# Mutating an antibody Fv against a sensory rhodopsin transducer

The target was a sensory rhodopsin transducer from Pseudomonadota, possibly a single domain of it.

Target sequence: MSEALGKKVWAFPDAFLPAKGHPYKTTNHGDQFSHESLCIINYDKNSAEIVLDFLYEDQDPIENYIFTMKGKRSIHLRLDDIEINNQKLPREKPYSIVLKSNINVVAQLSRLDTTSEHNAFMTAMGWGSDV

Starting Fv, numbered sequentially along each chain: VH: QVQLTESGPGLVAPSQSLSITCTVSGFHEVIEFDHWVRQPPGKGLEWLVVILGESTKYYNSALKSRLSISKDNSKSQVFLKMNSLQTDDTAMYYCARDYSIDYWGQGTTLTVSS VL: DIELTQSPATLSVTPGDSVSLSCRASQSVGEYLHWYQQKSHESPRLLIKYDDERVSGIPSRFSGSGSGTDFTLSINSVETEDFGMYFCQQDYSIPRTFGGGTKLEIK

All structures and outcomes were computed rather than measured, so every effect on binding is a prediction.

## Round 1: heavy L52→A + light Y32→V + light Y50→V

Heavy L52→A + light Y32→V + light Y50→V was predicted to destabilize the complex. Heavy L52 had rested against target V51, N64 and I66, light Y32 had hydrogen-bonded to target T68, and light Y50 to target E49 and, through a backbone bond, K70. The smaller, nonpolar replacements probably sacrificed both surface and hydrogen bonds, but the variant could not be placed reliably. The starting design remained the template.

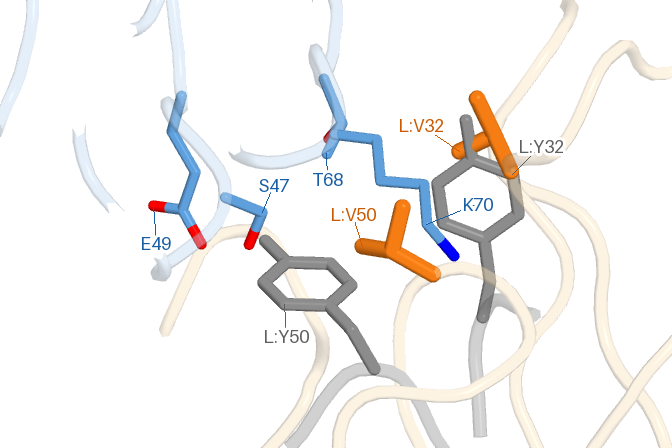
Light Y50→V + Y32→V near target S47, E49, T68 and K70, with old side chains gray, new ones orange and target residues blue. In every panel, a dashed line is a polar contact in that particular model; the text follows the consensus of the predictions, so the two can differ.

## Round 2: heavy L52→V + heavy G53→Q

Heavy L52→V + G53→Q gave a large predicted gain and became the template. In CDR-H2, valine gave up target V51, kept N64 and I66, and added a backbone hydrogen bond to N64. Glutamine grazed target N64 and K100, where glycine had made no lasting contact. Nearby, heavy S55 gained hydrogen bonds to target E63 and N64, suggesting that the pair seated the loop better against this strand.

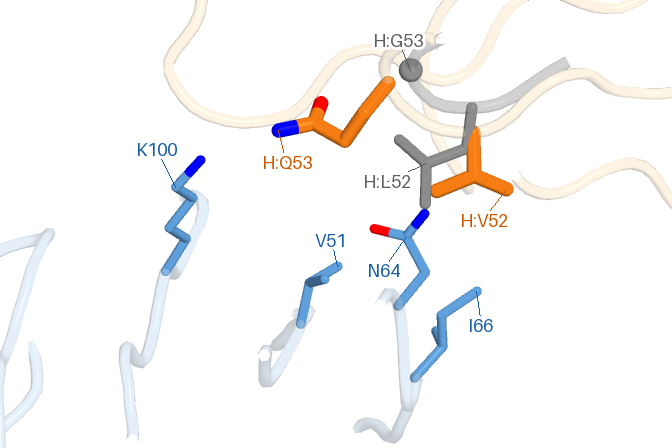
Heavy L52→V + G53→Q beside target V51, N64, I66 and K100.

## Round 3: heavy S55→T + heavy Y99→L + heavy I101→L + light E31→F

With heavy S55→T + Y99→L + I101→L and light E31→F, the modelled interaction got stronger, and all four were carried forward. Heavy T55 kept the bond to target N64 but not E63. Heavy L99 retained target E49 and I66 while releasing T68, and heavy position 101 stayed out of contact.

Light F31 traded a salt bridge with target K70 for packing against T68 and K70, whose methyl and methylene groups can accommodate a ring. Light E53 also lost its bridge to K70, and light Y32 shifted its hydrogen bond to the backbone of target T68. Target E49 gained a bond from heavy S100 but also a like-charged neighbor, heavy D102. Better packing may have outweighed the electrostatic costs, though no mutation was isolated.

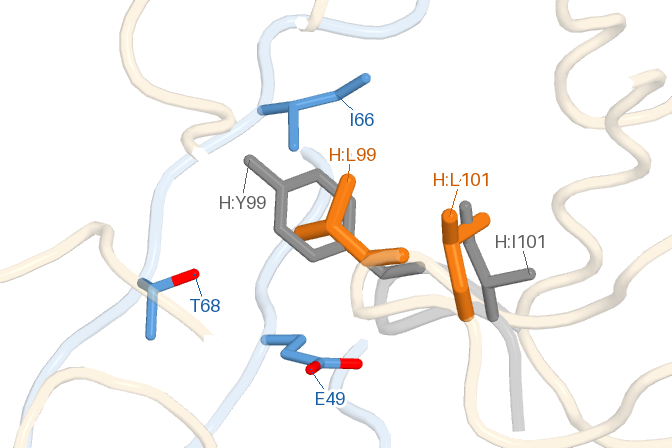
Heavy Y99→L + I101→L with target E49, I66 and T68.

## Round 4: heavy I31→L + heavy S100→T + light I94→Q

Heavy I31→L + heavy S100→T + light I94→Q made a better predicted binder, which became the template. In CDR-H1, leucine kept target V51, K100 and S101 and also reached E49 and N102, perhaps because it branches farther from the backbone. Heavy T100 lost serine's hydrogen bond to target E49, while light position 94 remained out of contact. Target E49 now formed a salt bridge with light K49 and no longer lay near heavy D102. Broader packing and better charge pairing may both have helped.

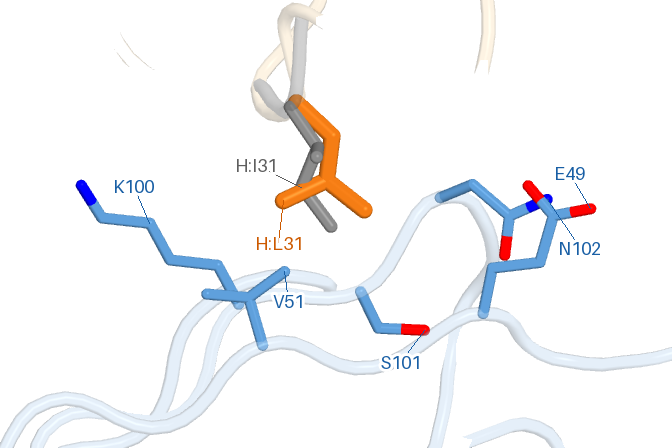
Heavy I31→L among target E49, V51, K100, S101 and N102.

## Round 5: heavy E32→Y + heavy Q53→S + heavy D98→T + heavy L99→Y

Heavy E32→Y + Q53→S + D98→T + L99→Y was predicted to be deleterious and was dropped. Heavy S53 replaced packing against target N64 with a hydrogen bond, but heavy T55 lost its own bond there. Heavy Y99 covered target E49 and I66, as leucine had, and heavy positions 32 and 98 stayed off the target. Heavy F33 gained target V51, while heavy L31 lost K100 and N102, so the cost may have been indirect.

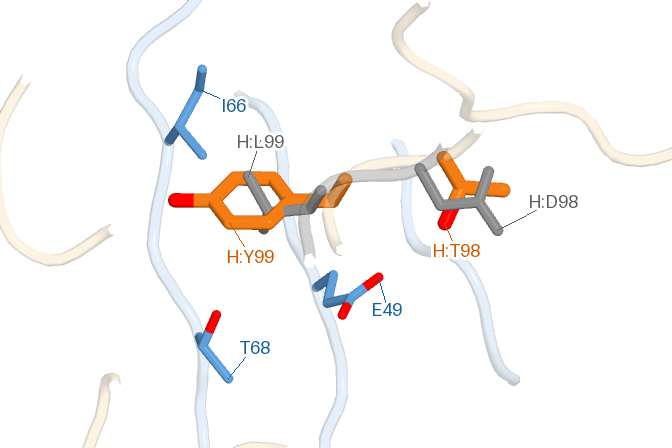
Heavy L99→Y + D98→T with target E49, I66 and T68.

## Round 6: light V29→I + light D51→A

Light V29→I + D51→A brought a large predicted loss, so the template stood. Neither original residue had steadily touched the target, and the variant had no dependable binding geometry. The contacts did not explain this result.

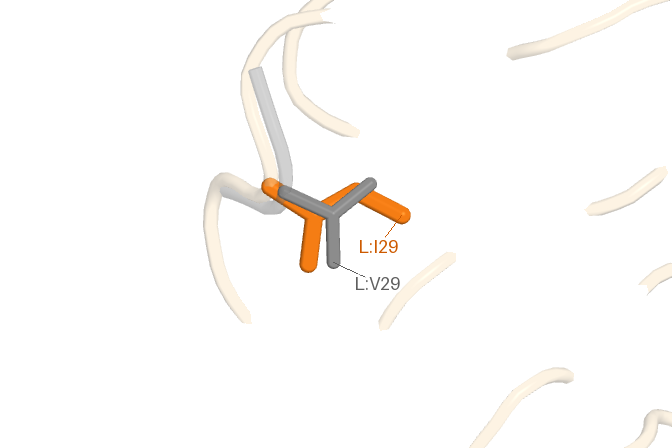
Light V29→I overlaid on the template's pose, with no target residue close enough to draw.

## Round 7: light V29→I + light D91→N + light R96→Q

Light V29→I + D91→N + R96→Q was predicted to be roughly neutral and was not kept. None of these positions engaged the target before or after. Light K49 lost its salt bridge to target E49, suggesting that this pairing was dispensable here. Light I29, shared with round 6, was evidently tolerable in this combination.

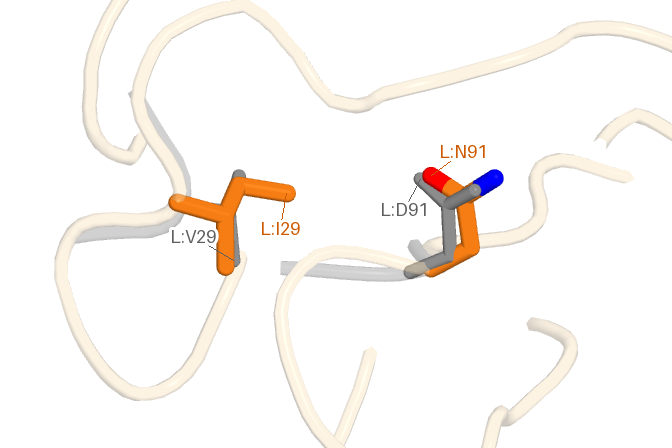
Light V29→I + D91→N, with no target residue within drawing range.

## Round 8: light Y32→I + light Y50→K

Light Y32→I + Y50→K made a far poorer predicted binder, leaving the template unchanged. Isoleucine still touched target T68 but lost the bond to its backbone. Lysine stayed against target S47 and T68 and formed a salt bridge with E49, yet lost tyrosine's hydrogen bonds to E49, T68 and K70. A complementary charge apparently could not replace the network that the tyrosines had supplied.

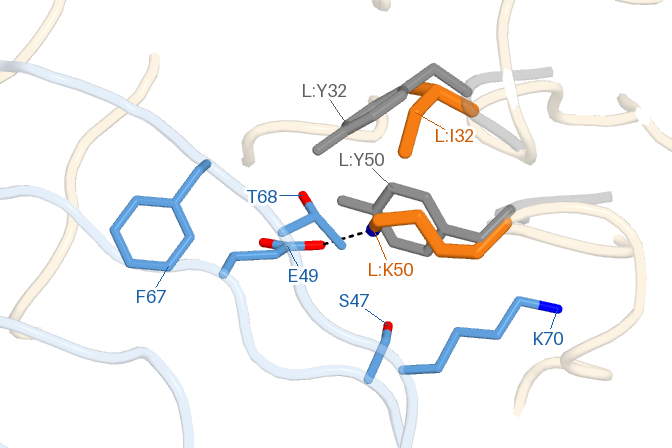
Light Y50→K + Y32→I beside target S47, E49, F67, T68 and K70.

## Round 9: heavy E29→G + light G30→D

Heavy E29→G + light G30→D left the modelled interaction about as strong, and the template was retained. Glycine gave up a glancing contact with target K8, light position 30 stayed clear of the target, and heavy F33 gained target V51. The K8 contact seemed to matter little.

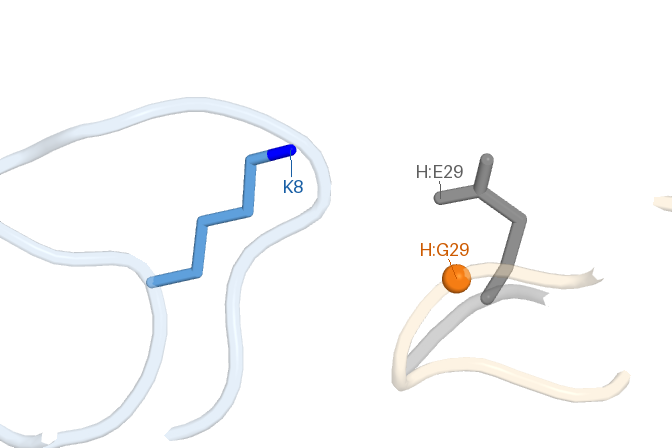
Heavy E29→G near target K8.

## Round 10: heavy V30→P + heavy L99→P

Heavy V30→P + L99→P was predicted to destabilize the complex severely and was discarded. Valine had lain against target V9, K100 and V131, and leucine against target E49 and I66. No reliable pose emerged. Proline restricts the backbone and lacks an amide hydrogen, so it may have distorted either contact loop.

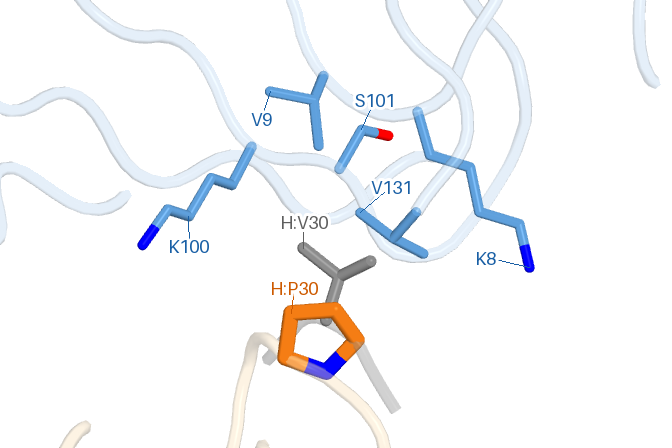
Heavy V30→P overlaid on the template's pose near target K8, V9, K100, S101 and V131.

## Round 11: heavy E29→D + light Y32→I + light Y50→K

Heavy E29→D + light Y32→I + light Y50→K produced a large predicted loss and was not adopted. Aspartate brushed target K8, as glutamate had, and also N102. Light K50 again paired with target E49 without tyrosine's hydrogen bonds, light I32 now lost steady contact altogether, and heavy V30 left target K100. The added mutation did not rescue the pair from round 8.

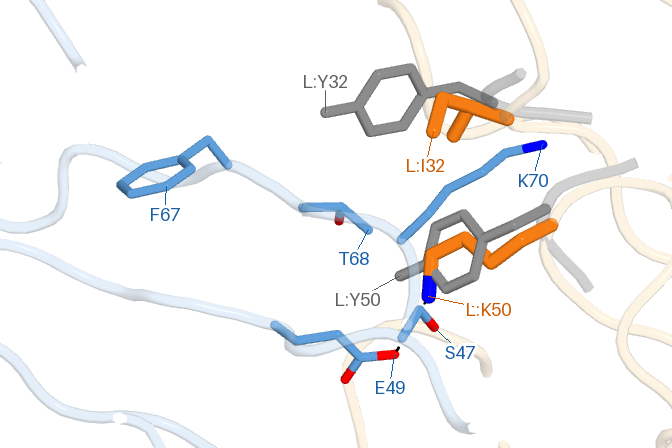
Light Y50→K + Y32→I with target S47, E49, F67, T68 and K70.

## Round 12: heavy Q53→I + heavy L99→D + light F31→Y + light Y32→L

After heavy Q53→I + L99→D and light F31→Y + Y32→L, the modelled interaction got much weaker, and the template stood. The original residues had touched target N64, E49, I66, T68 and K70; the new contacts could not be assigned. Aspartate beside acidic E49 and nonpolar I66 was a plausible liability, as was removing the tyrosine bonded to T68.

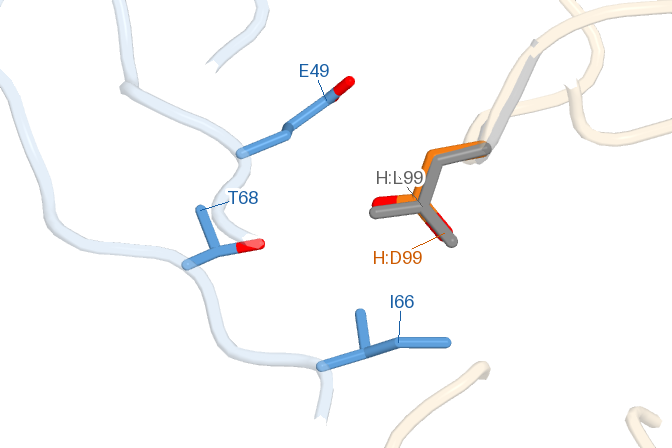
Heavy L99→D overlaid on the template's pose beside target E49, I66 and T68.

## Round 13: heavy L99→I + light K49→E + light Y50→N

Heavy L99→I + light K49→E + light Y50→N was predicted to be strongly deleterious and was set aside. All three original residues had contacted target E49, and the variant's placement was uncertain. Reversing the charge of light K49 could have turned attraction into repulsion, while asparagine probably lacked tyrosine's reach.

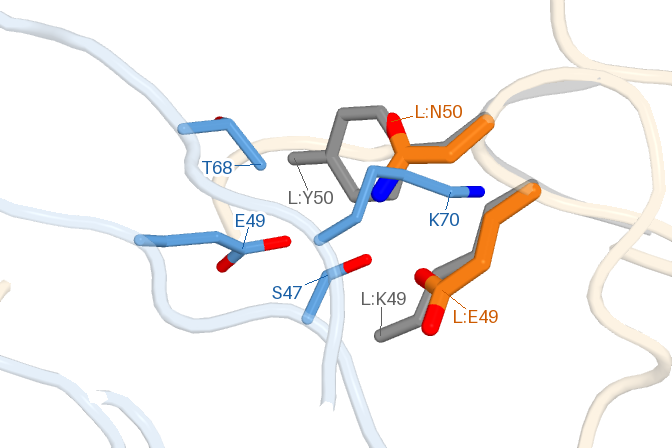
Light Y50→N + K49→E overlaid on the template's pose near target S47, E49, T68 and K70.

## Round 14: heavy E29→G + heavy D98→T + light D51→A

Heavy E29→G + heavy D98→T + light D51→A gave no clear predicted gain or loss, so the template stayed. Glycine lost the faint contact with target K8, and the other two positions remained off the target. Heavy V30 lost target V9 and K100, while heavy F33 gained V51. Each mutation from round 6 had now been tolerated elsewhere, so that loss may have reflected their combination or uncertainty in the prediction.

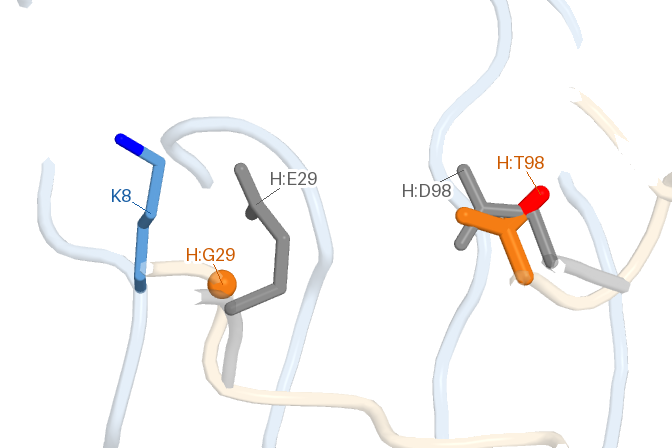
Heavy E29→G + D98→T with target K8.

## Round 15: heavy Q53→L + heavy L99→W + light Y50→G

Heavy Q53→L + heavy L99→W + light Y50→G yielded a much poorer predicted binder and was dropped. It could not be positioned with confidence. Glycine removed the ring that had covered target S47, E49 and T68, tryptophan may have crowded E49 and I66, and leucine may have suited polar N64 less well than glutamine.

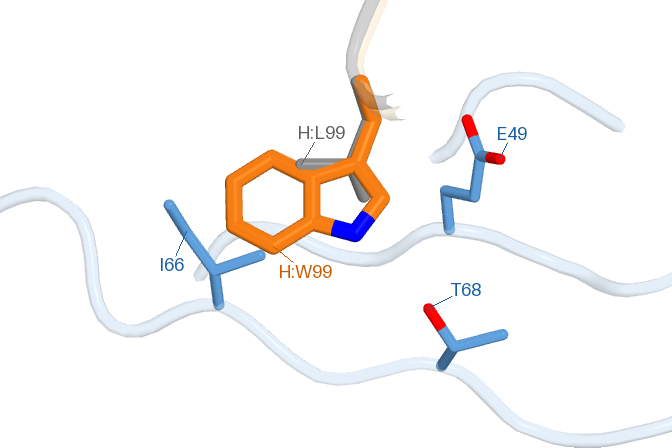
Heavy L99→W overlaid on the template's pose beside target E49, I66 and T68.

## The final design

The round 4 template was the best overall, a far better predicted binder than the start, with a confidently modelled interface. It carried heavy I31→L + L52→V + G53→Q + S55→T + Y99→L + S100→T + I101→L and light E31→F + I94→Q.

Final sequence: VH: QVQLTESGPGLVAPSQSLSITCTVSGFHEVLEFDHWVRQPPGKGLEWLVVIVQETTKYYNSALKSRLSISKDNSKSQVFLKMNSLQTDDTAMYYCARDLTLDYWGQGTTLTVSS VL: DIELTQSPATLSVTPGDSVSLSCRASQSVGFYLHWYQQKSHESPRLLIKYDDERVSGIPSRFSGSGSGTDFTLSINSVETEDFGMYFCQQDYSQPRTFGGGTKLEIK

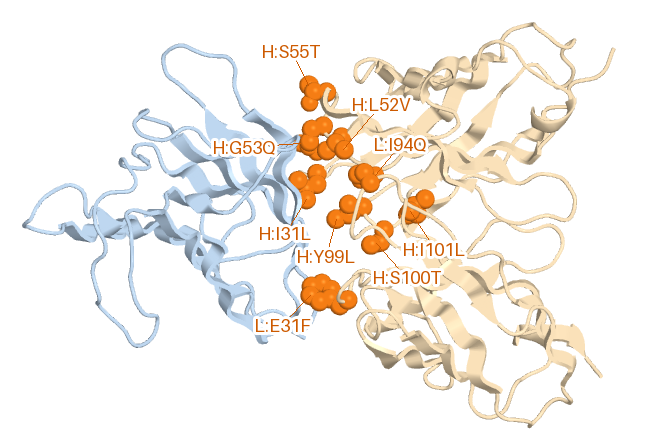
The final complex, with the target pale blue, the binder pale orange and side chains differing from the start as orange spheres.

## What this target wants from a binder

Because mutations came in groups, these preferences are inferences. On the heavy chain, the predictions favored moderate-sized nonpolar residues: V30 against target V9 and V131, L31 against target V51 and K100 to N102, and V52 and L99 joining F33 around target I66. Target N64 suited polar partners, namely heavy Q53, T55 and T56.

On the light chain, they favored aromatics around target T68: F31 for packing, and Y32 and Y50 for both packing and hydrogen bonds. Light D52 paired with target K70, light E53 bonded to target S47, and light K49 offered target E49 an apparently optional salt bridge.

The predictions argued against replacing light Y32 or Y50, since every variant that did so fared worse. They also disfavored combinations that put acidic residues near target E49, proline in the heavy contact loops, or a bulky aromatic at heavy position 99.